Our target was a LacI family transcriptional regulator from Hoeflea: MVSWLELLRAEVAKANVTQVADAIGYARTSVSLALNGKYCGSTDNLAAAVLRTYSDRVACPFLGSPLTRTDCEDYRRQAIPQSNAQALRHWRACRSCVHNLAGSPSAGGPKDA

Our starting binder was an antibody Fv: VH: EVKLLESGPGLVQPSQTLSLTCTVSGFSLSFYAVSWVRQPPGKGLEWIAAIGFYDQTRYNSALKSRLSINRDTSKSQVFLKMNSLQTEDTAIYFCTRIDGYWMPAYWGPGTMVTVSS VL: DIQMTQSPPSLSASLGDKVTITCQASQDIYKGLAWYQQKPGKAPRQLIRYASTLQLGTPSRFSGSGSGRDFSFSISNVASEDIASYYCLQYDSLSTFGAGTKLEIK

Modelled complex:
């Protein structure tokens, strides 16, 4: 597994600090500090943002474990399940999930499985 | 290879605070939630708490007022704190990796905690 | 909170028997139920999830069924390696284990 910092460095090398910062929703300064080993406090949220944007694996809050990006997109884009209550609960969780930001209201809170 | 290893004090006195650490390897806390389950000697399993990767925390409602779960992703560690210990809190404490639907899937060997004067 | 009522608390079986363990949830959990096996002195192992889906490495003589509030777990052709305690777990809202069933071989 490639570390989040190795991934961040690779993506900045393909583009620049500003573009990567914009892509992951962080200030350019925060990304620059992380790259230089000078980030104050916990890097957990920054690491999650890097992985969410650039990893082909997605940490699914509903499942408590990872999915492929393709599977995550399939869950997010499926029609309302008609006969499977667990699938319906997953569908509902995806409506407000951080990984489904386009057109969705903000909803970062924990959710019962 | 997925591994989880619990460490703790062994013996603790009543009314004190239990502090347990789960050290994990073979997976990243950025992708997997971790939970704690306990088992009193000769008795059944009791789910206690879990922590996910967006500061998601879940607590057994009967124990919730005494529990705090935290993690340090950079150290691959999860921490459980339980206040106001009683003798009924004597148990083997397991940490587990979640594999879908916040269910325990991989388990550590457990650490025995005895609450006694 | 969802309570799980597991029966029986213990079972004695002869080799080759079929045994059945039940769990009842205090509210509808659809198929949000798993079954775990714990051999003496060992950590638990998940055998079944989603009420009836066998996990990798679970022998086909193990089975689960049920939906809603009432669930069953069966072992056909009980073998000596099946000596263990068995627990249901609901995972629909937080997680709750049943009290367990100890299986012994006569």
């Amino acid at each position: 597994m490639v570390s989040w910092l190795e991934l961040l460095r690779a993506e900045v090398a393909k583009a620049n600090v500003t573009q990567v910062a914009d892509a992951i929703g962080y200030a350019r300064t925060s990304v620059s500090l992380a790259l230089n080993g000078k980030y104050c406090g916990s890097t957990d949220n920054l690491a999650a943002a890097v992985l969410r944007t650039y990893s082909d694996r997605v940490a699914c809050p509903f499942l408590g474990s990872p999915l492929t990006r393709t599977d995550c997109e399939d869950y997010r884009r499926q029609a309302i399940p008609q006969s499977n209550a667990q699938a319906l609960r997953h569908w509902r969780a995806c409506r407000s999930c951080v990984h489904n930001l386009a057109g969705s209201p903000s909803a970062g809170g924990p959710k019962d499985a | 290879e997925v591994k989880l290893l619990e460490s703790g004090p062994g013996l603790v006195q009543p009314s004190q605070t239990l502090s347990l650490t789960c050290t994990v390897s073979g997976f990243s806390l950025s992708f997997y939630a971790v939970s704690w389950v306990r088992q009193p000697p000769g008795k059944g399993l009791e789910w206690i708490a879990a922590i996910g990767f967006y500061d998601q925390t879940r607590y057994n409602s009967a124990l919730k007022s005494r529990l705090s779960i935290n993690r340090d992703t950079s150290k691959s560690q999860v921490f459980l704190k339980m206040n106001s210990l009683q003798t009924e809190d004597t148990a083997i404490y397991f940490c587990t990796r979640i594999d879908g639907y916040w269910m325990p899937a991989y388990w550590g060997p457990g650490t025995m905690v005895t609450v006694s004067s | 909170d969802i309570q799980m009522t597991q029966s029986p608390p213990s079972l004695s079986a002869s080799l080759g028997d079929k045994v059945t363990i039940t769990c009842q949830a205090s509210q509808d959990i659809y198929k949000g139920l798993a079954w775990y096996q714990q051999k003496p002195g060992k950590a638990p192992r998940q055998l079944i999830r989603y009420a009836s889906t066998l996990q990798l490495g679970t022998p086909s003589r193990f089975s689960g069924s049920g939906s809603g509030r009432d669930f069953s777990f069966s072992i056909s052709n009980v073998a000596s390696e099946d000596i263990a305690s068995y627990y249901c777990l609901q995972y629909d809202s937080l997680s709750t284990f049943g009290a367990g069933t100890k299986l012994e071989i006569k």

All structures and outcomes here were computed, and none was confirmed by experiment. Numbering runs sequentially along each chain; binder residues carry VH or VL, and unlabelled residues are the target's.

The site centred on Arg57 to Pro66, two strands joined by a loop. The VH loops gathered around this stretch, with VH Ala33, Tyr101 and Trp102 bonding backbone to backbone with Gly64 or Leu63. Alongside, VL reached Asn84, Gln86 and Arg89. This starting design was our first lead.

## Candidate 1: VH Tyr54Trp

In CDR-H2, VH Tyr54 lay against Ala48, Pro61 and Val98 and hydrogen-bonded to His99. With tryptophan there, predicted binding was about the same, so the lead stood. The larger ring kept only Ala48 and Val98, and perhaps its extra surface offset the losses.

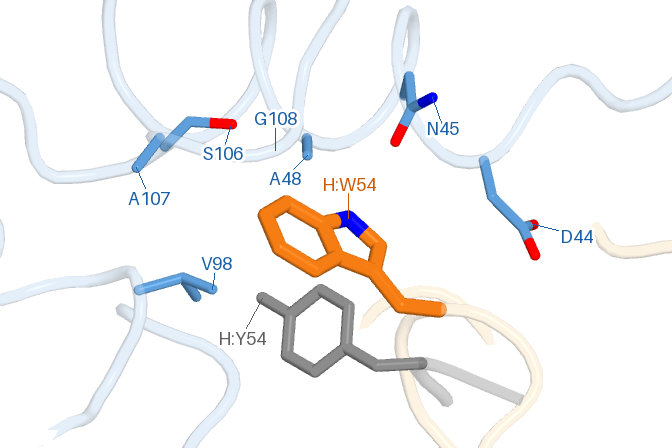
VH Tyr54Trp, with the old side chain gray, the new one orange, and target residues including Ala48 and Val98 blue. The close-ups each come from a single predicted structure, whose polar contacts are dashed; the text goes by what most predictions agree on, which may be fewer bonds.

## Candidate 2: VH Tyr101Val + VL Tyr50Thr

Both tyrosines touched Gln86. VH Tyr101 also met Phe62 and Leu63, while VL Tyr50 hydrogen-bonded to Asn84. The double mutant was less likely to bind, by the model, and gave no reliable pose. Losing aromatic surface may have hurt, but we could not blame either mutation alone.

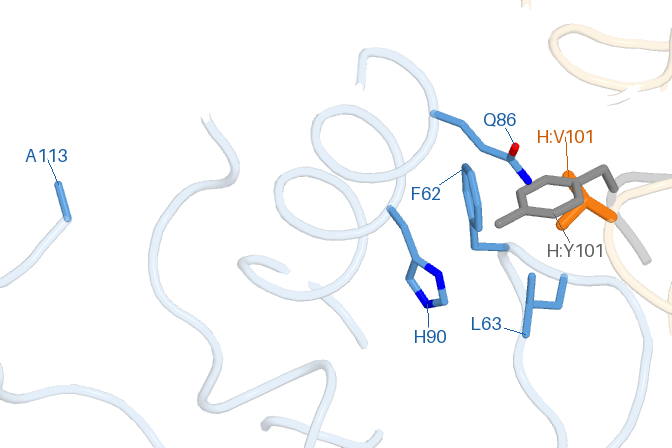
VH Tyr101Val with target Phe62, Leu63, Gln86 and His90.

## Candidate 3: VH Tyr54Leu

Next, leucine replaced the tyrosine that reached Ala48, Pro61, Val98 and His99. Predicted binding was weaker, and the binder's placement was uncertain. Since tryptophan had been tolerated, this position seemed to prefer a broad aromatic ring to a branched aliphatic group.

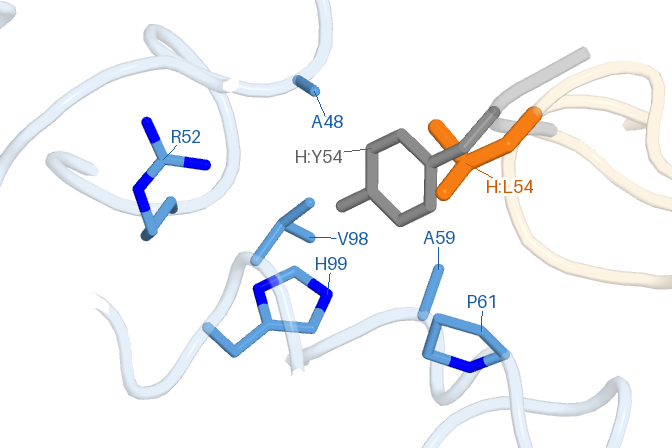
VH Tyr54Leu among target Ala48, Pro61, Val98 and His99.

## Candidate 4: VH Ser30Thr

VH Ser30, in CDR-H1, only grazed Leu51 and Ala59. Threonine left predicted binding essentially unchanged and was not kept. With its extra methyl group it rested against Leu51, but CDR-H2 contacts rearranged and some were lost, possibly cancelling any benefit.

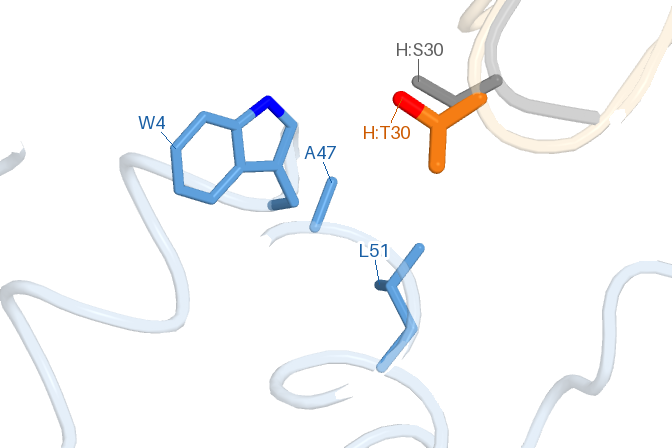
VH Ser30Thr with target Trp4, Ala47 and Leu51.

## Candidate 5: VH Ala33Ser

VH Ala33 sat against Gly64, their backbones joined by a hydrogen bond. By the model, serine made the design less likely to bind. There was no dependable structure to inspect, but a hydroxyl might be hard to accommodate in so close a contact.

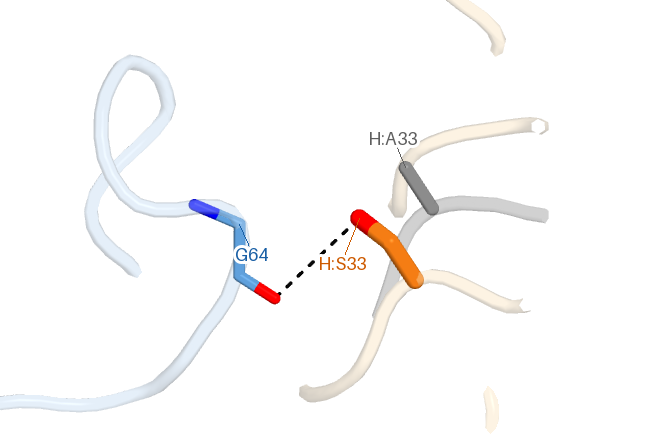
VH Ala33Ser beside target Gly64.

## Candidate 6: VH Phe31Tyr

VH Phe31 spread across Met1, Leu51, Arg57, Val58, Ala59 and Pro66. Tyrosine was about as likely to bind, by the model, and the current lead stayed. Of those partners only Arg57 and Pro66 remained, so the contacts did not explain the even result.

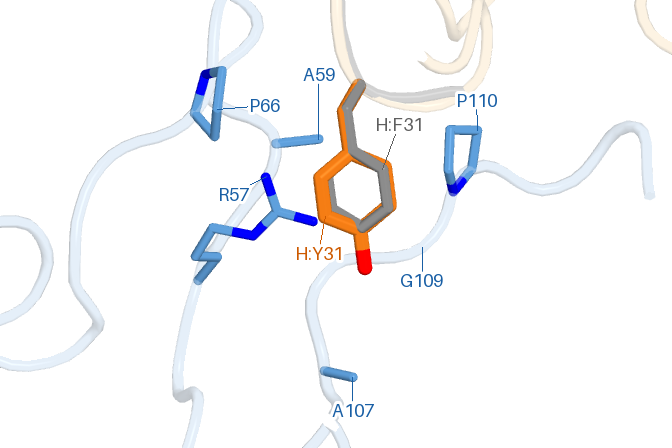
VH Phe31Tyr near target Arg57, Ala59 and Pro66, with the old binder overlaid on the new pose.

## Candidate 7: VH Ala33Gly

This mutation removed the methyl group from the alanine facing Gly64. Predicted binding weakened, and the model could not place the binder with confidence. Glycine probably gave up packing and loosened the backbone. Together with the serine result, this suggested a close fit for alanine.

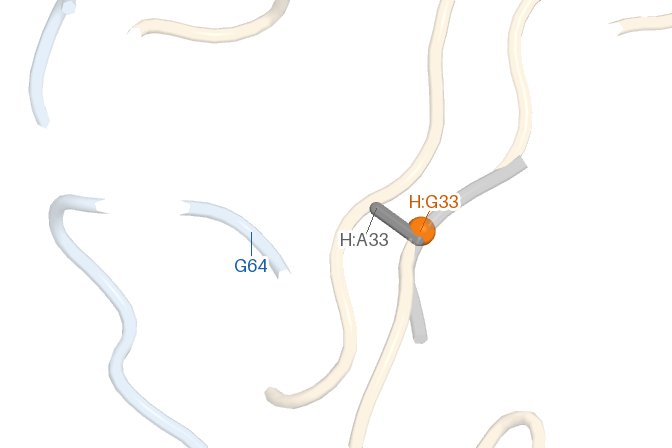
VH Ala33Gly beside target Gly64, with the variant overlaid on the earlier pose.

## Candidate 8: VH Tyr32Phe

VH Tyr32 leaned on Ser65 and Pro66. Removing its hydroxyl made no appreciable difference to predicted binding, and tyrosine stayed. Phenylalanine held both contacts, so the ring appeared to do most of the work, although some CDR-H2 contacts dropped away.

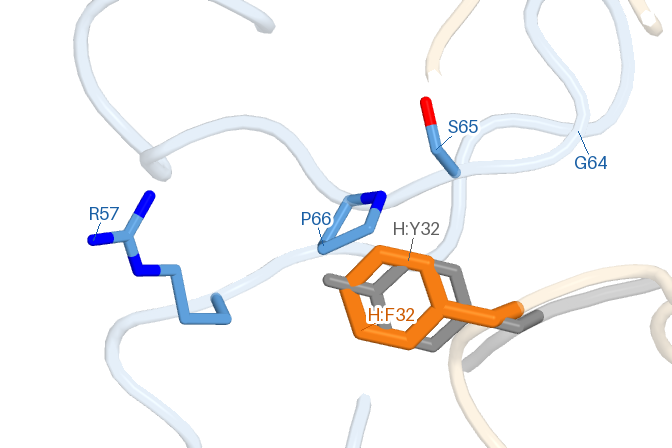
VH Tyr32Phe with target Arg57, Gly64, Ser65 and Pro66.

## Candidate 9: VH Phe53Asn + VL Tyr91Asn

VH Phe53 covered Ala59, Cys60, Pro61 and Gly64, while VL Tyr91 just brushed Gln86. With both replaced, predicted binding was far stronger, and this candidate became the current lead.

The pose shifted. VH Asn53 hydrogen-bonded to the backbone of Cys60, and the backbone of VL Asn91 bonded to Gln86. VH Tyr54 left Ala48 and Val98 and bonded to the backbone of Ala59. A strand's exposed edge offers polar groups that an amide can satisfy and a phenyl ring cannot. That may explain the gain, though neither mutation was tested alone.

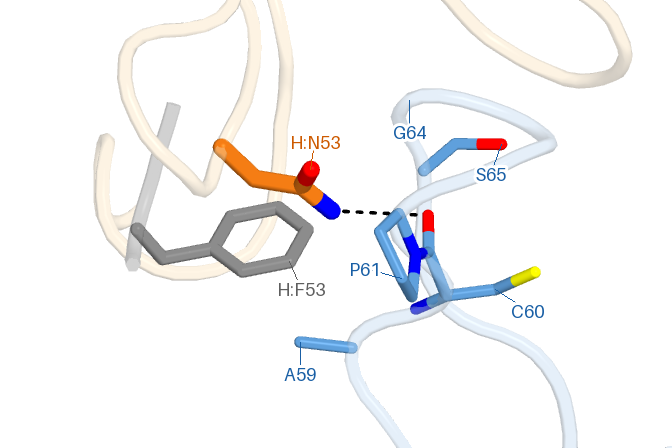
VH Phe53Asn with target Ala59, Cys60, Pro61 and Gly64.

## Candidate 10: VL Gly32Trp

VL Gly32, in CDR-L1, had no consistent contact with the target. Tryptophan made the design more likely to bind, by the model, and was carried forward. It lay against Asn84 and Gln86 and hydrogen-bonded to Asn84, apparently filling unused space. VH Tyr101 also gained bonds to His90 and the Leu63 backbone, while VH Trp102 lost one to Leu63.

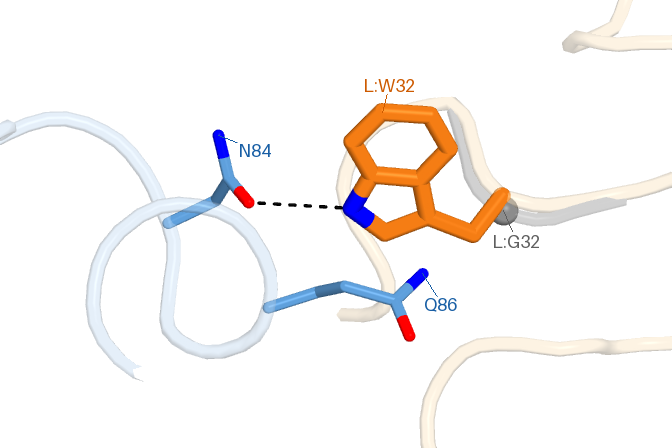
VL Gly32Trp with target Asn84 and Gln86, the old binder overlaid on the new pose.

## Candidate 11: VH Tyr101His

In the current lead, VH Tyr101 touched Phe62, Leu63, Gln86 and His90, with hydrogen bonds to Leu63 and His90. Histidine made predicted binding far weaker. The smaller ring met only Phe62 and Leu63; VL Trp32 lost Asn84, and VL Asn91 lost its bond to Gln86. Tyrosine's reach probably helped hold both parts of the site together.

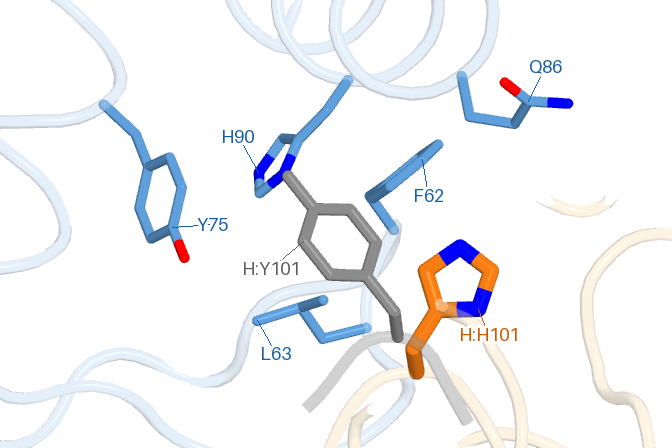
VH Tyr101His among target Phe62, Leu63, Gln86 and His90.

## Candidate 12: VH Asn53Arg + VL Asp92Leu

VH Asn53 bonded to the Cys60 backbone, and VL Asp92 held Arg89 through a salt bridge and a backbone hydrogen bond. The model found this candidate far less likely to bind and offered no trustworthy pose. Arginine may have crowded the strand, and leucine cannot form a salt bridge, but their effects could not be separated.

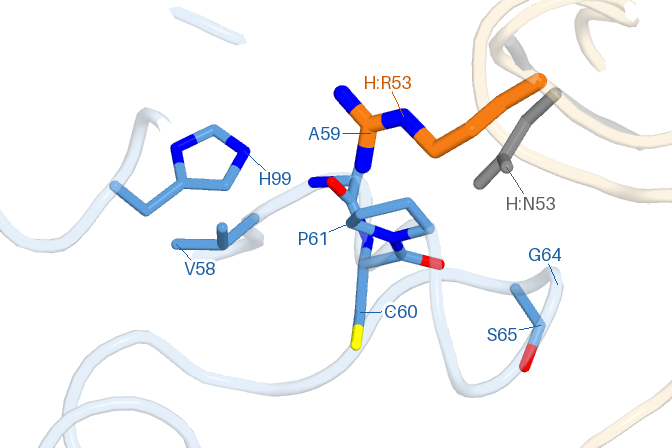
VH Asn53Arg near target Ala59, Cys60 and Gly64, with the variant overlaid on the earlier pose.

## Candidate 13: VH Gly100Thr

VH Gly100, in CDR-H3, used its backbone to hydrogen-bond to Ser65. Predicted binding was stronger with threonine, which joined the current lead. The same bond persisted and nothing new appeared, so the contacts gave no explanation. A branched side chain may have steadied the loop.

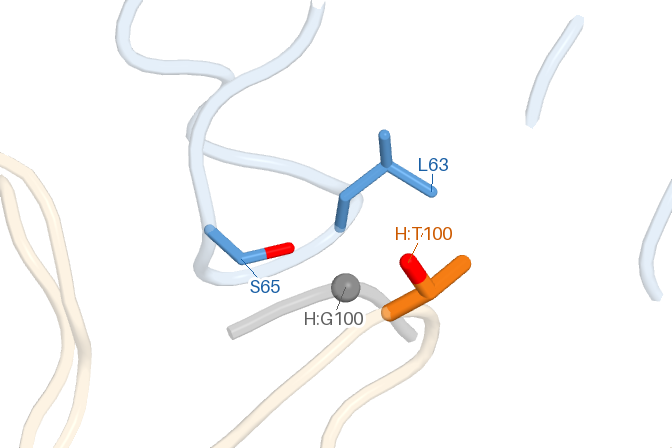
VH Gly100Thr beside target Leu63 and Ser65.

## Candidate 14: VH Tyr101Lys

Here lysine replaced the tyrosine spanning Phe62, Leu63, Gln86 and His90. The result was far weaker predicted binding. Lysine kept the backbone bond to Leu63 and bonded to Gln86, but lost the ring's packing and the His90 bond. Length alone seemed insufficient, just as histidine's small ring had been.

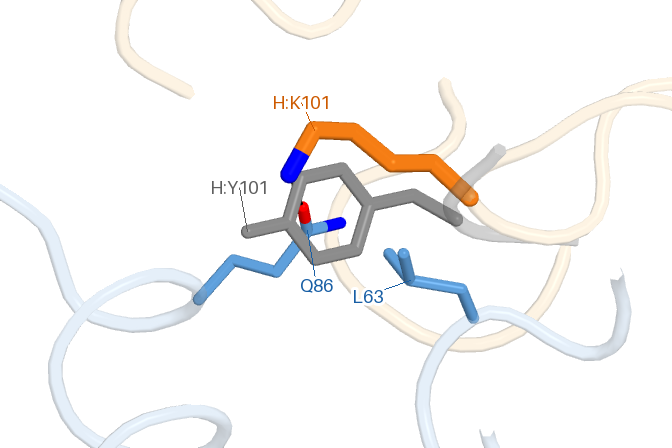
VH Tyr101Lys with target Leu63 and Gln86, the old binder overlaid on the new pose.

## Candidate 15: VH Ile98Val + VL Tyr30Asn

VH Ile98 made only glancing contact with Leu63, Gly64 and Ser65, and VL Tyr30 rested on Asn84. This pair of mutations left the design less likely to bind, by the model. The pose moved: VL Asn30 hydrogen-bonded to Asn84, VH Val98 grazed Gly64, and VH Phe31 lost Leu51. The new bond apparently did not repay the lost packing, though either mutation could have been responsible.

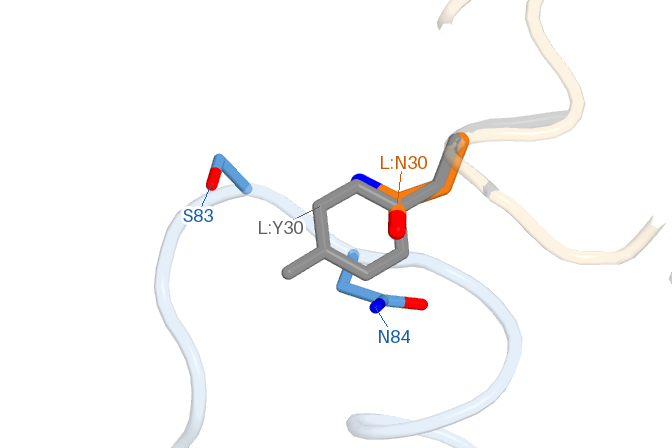
VL Tyr30Asn with target Ser83 and Asn84, the old binder overlaid on the new pose.

## The final design and its lessons

The best design was candidate 13, carrying VH Phe53Asn + VH Gly100Thr + VL Gly32Trp + VL Tyr91Asn. Its interface was confidently modelled, and its predicted binding was far stronger than at the start.

Its sequence was: VH: EVKLLESGPGLVQPSQTLSLTCTVSGFSLSFYAVSWVRQPPGKGLEWIAAIGNYDQTRYNSALKSRLSINRDTSKSQVFLKMNSLQTEDTAIYFCTRIDTYWMPAYWGPGTMVTVSS VL: DIQMTQSPPSLSASLGDKVTITCQASQDIYKWLAWYQQKPGKAPRQLIRYASTLQLGTPSRFSGSGSGRDFSFSISNVASEDIASYYCLQNDSLSTFGAGTKLEIK

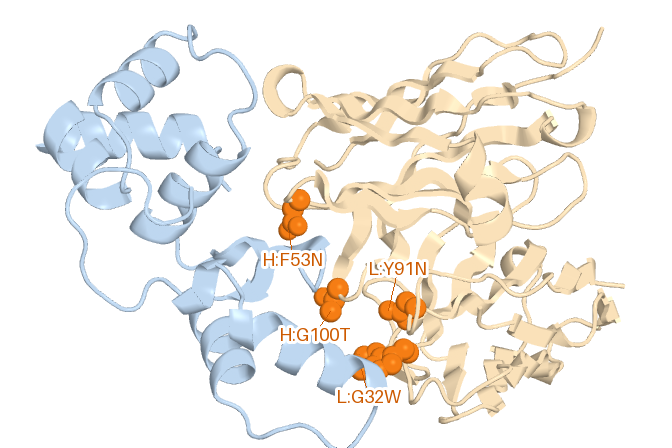
The final complex, with the target pale blue, the binder pale orange, and the mutated side chains as orange spheres.

So what did this target want? The predictions favored hydrogen bonds to its backbone from Ala59 to Gly64, supplied by VH Ala33, Asn53, Tyr54, Gln56, Tyr101 and Trp102. They favored alanine at VH 33, threonine over glycine at VH 100, and tyrosine at VH 101 to reach across to Gln86 and His90. Asparagines at VH 53 and VL 91 helped as a pair, while VH 31, 32 and 54 each tolerated another aromatic ring in the starting design.

On the neighbouring patch, the favored design placed VL Trp32 against Asn84 and Gln86, VL Tyr30 on Asn84, and acidic VL Asp92 opposite Arg89. The predictions argued against serine or glycine at VH 33, leucine at VH 54, and every replacement tried for VH Tyr101. They also disfavored VH Arg53 with VL Leu92, and VH Val98 with VL Asn30, each tested only as a pair.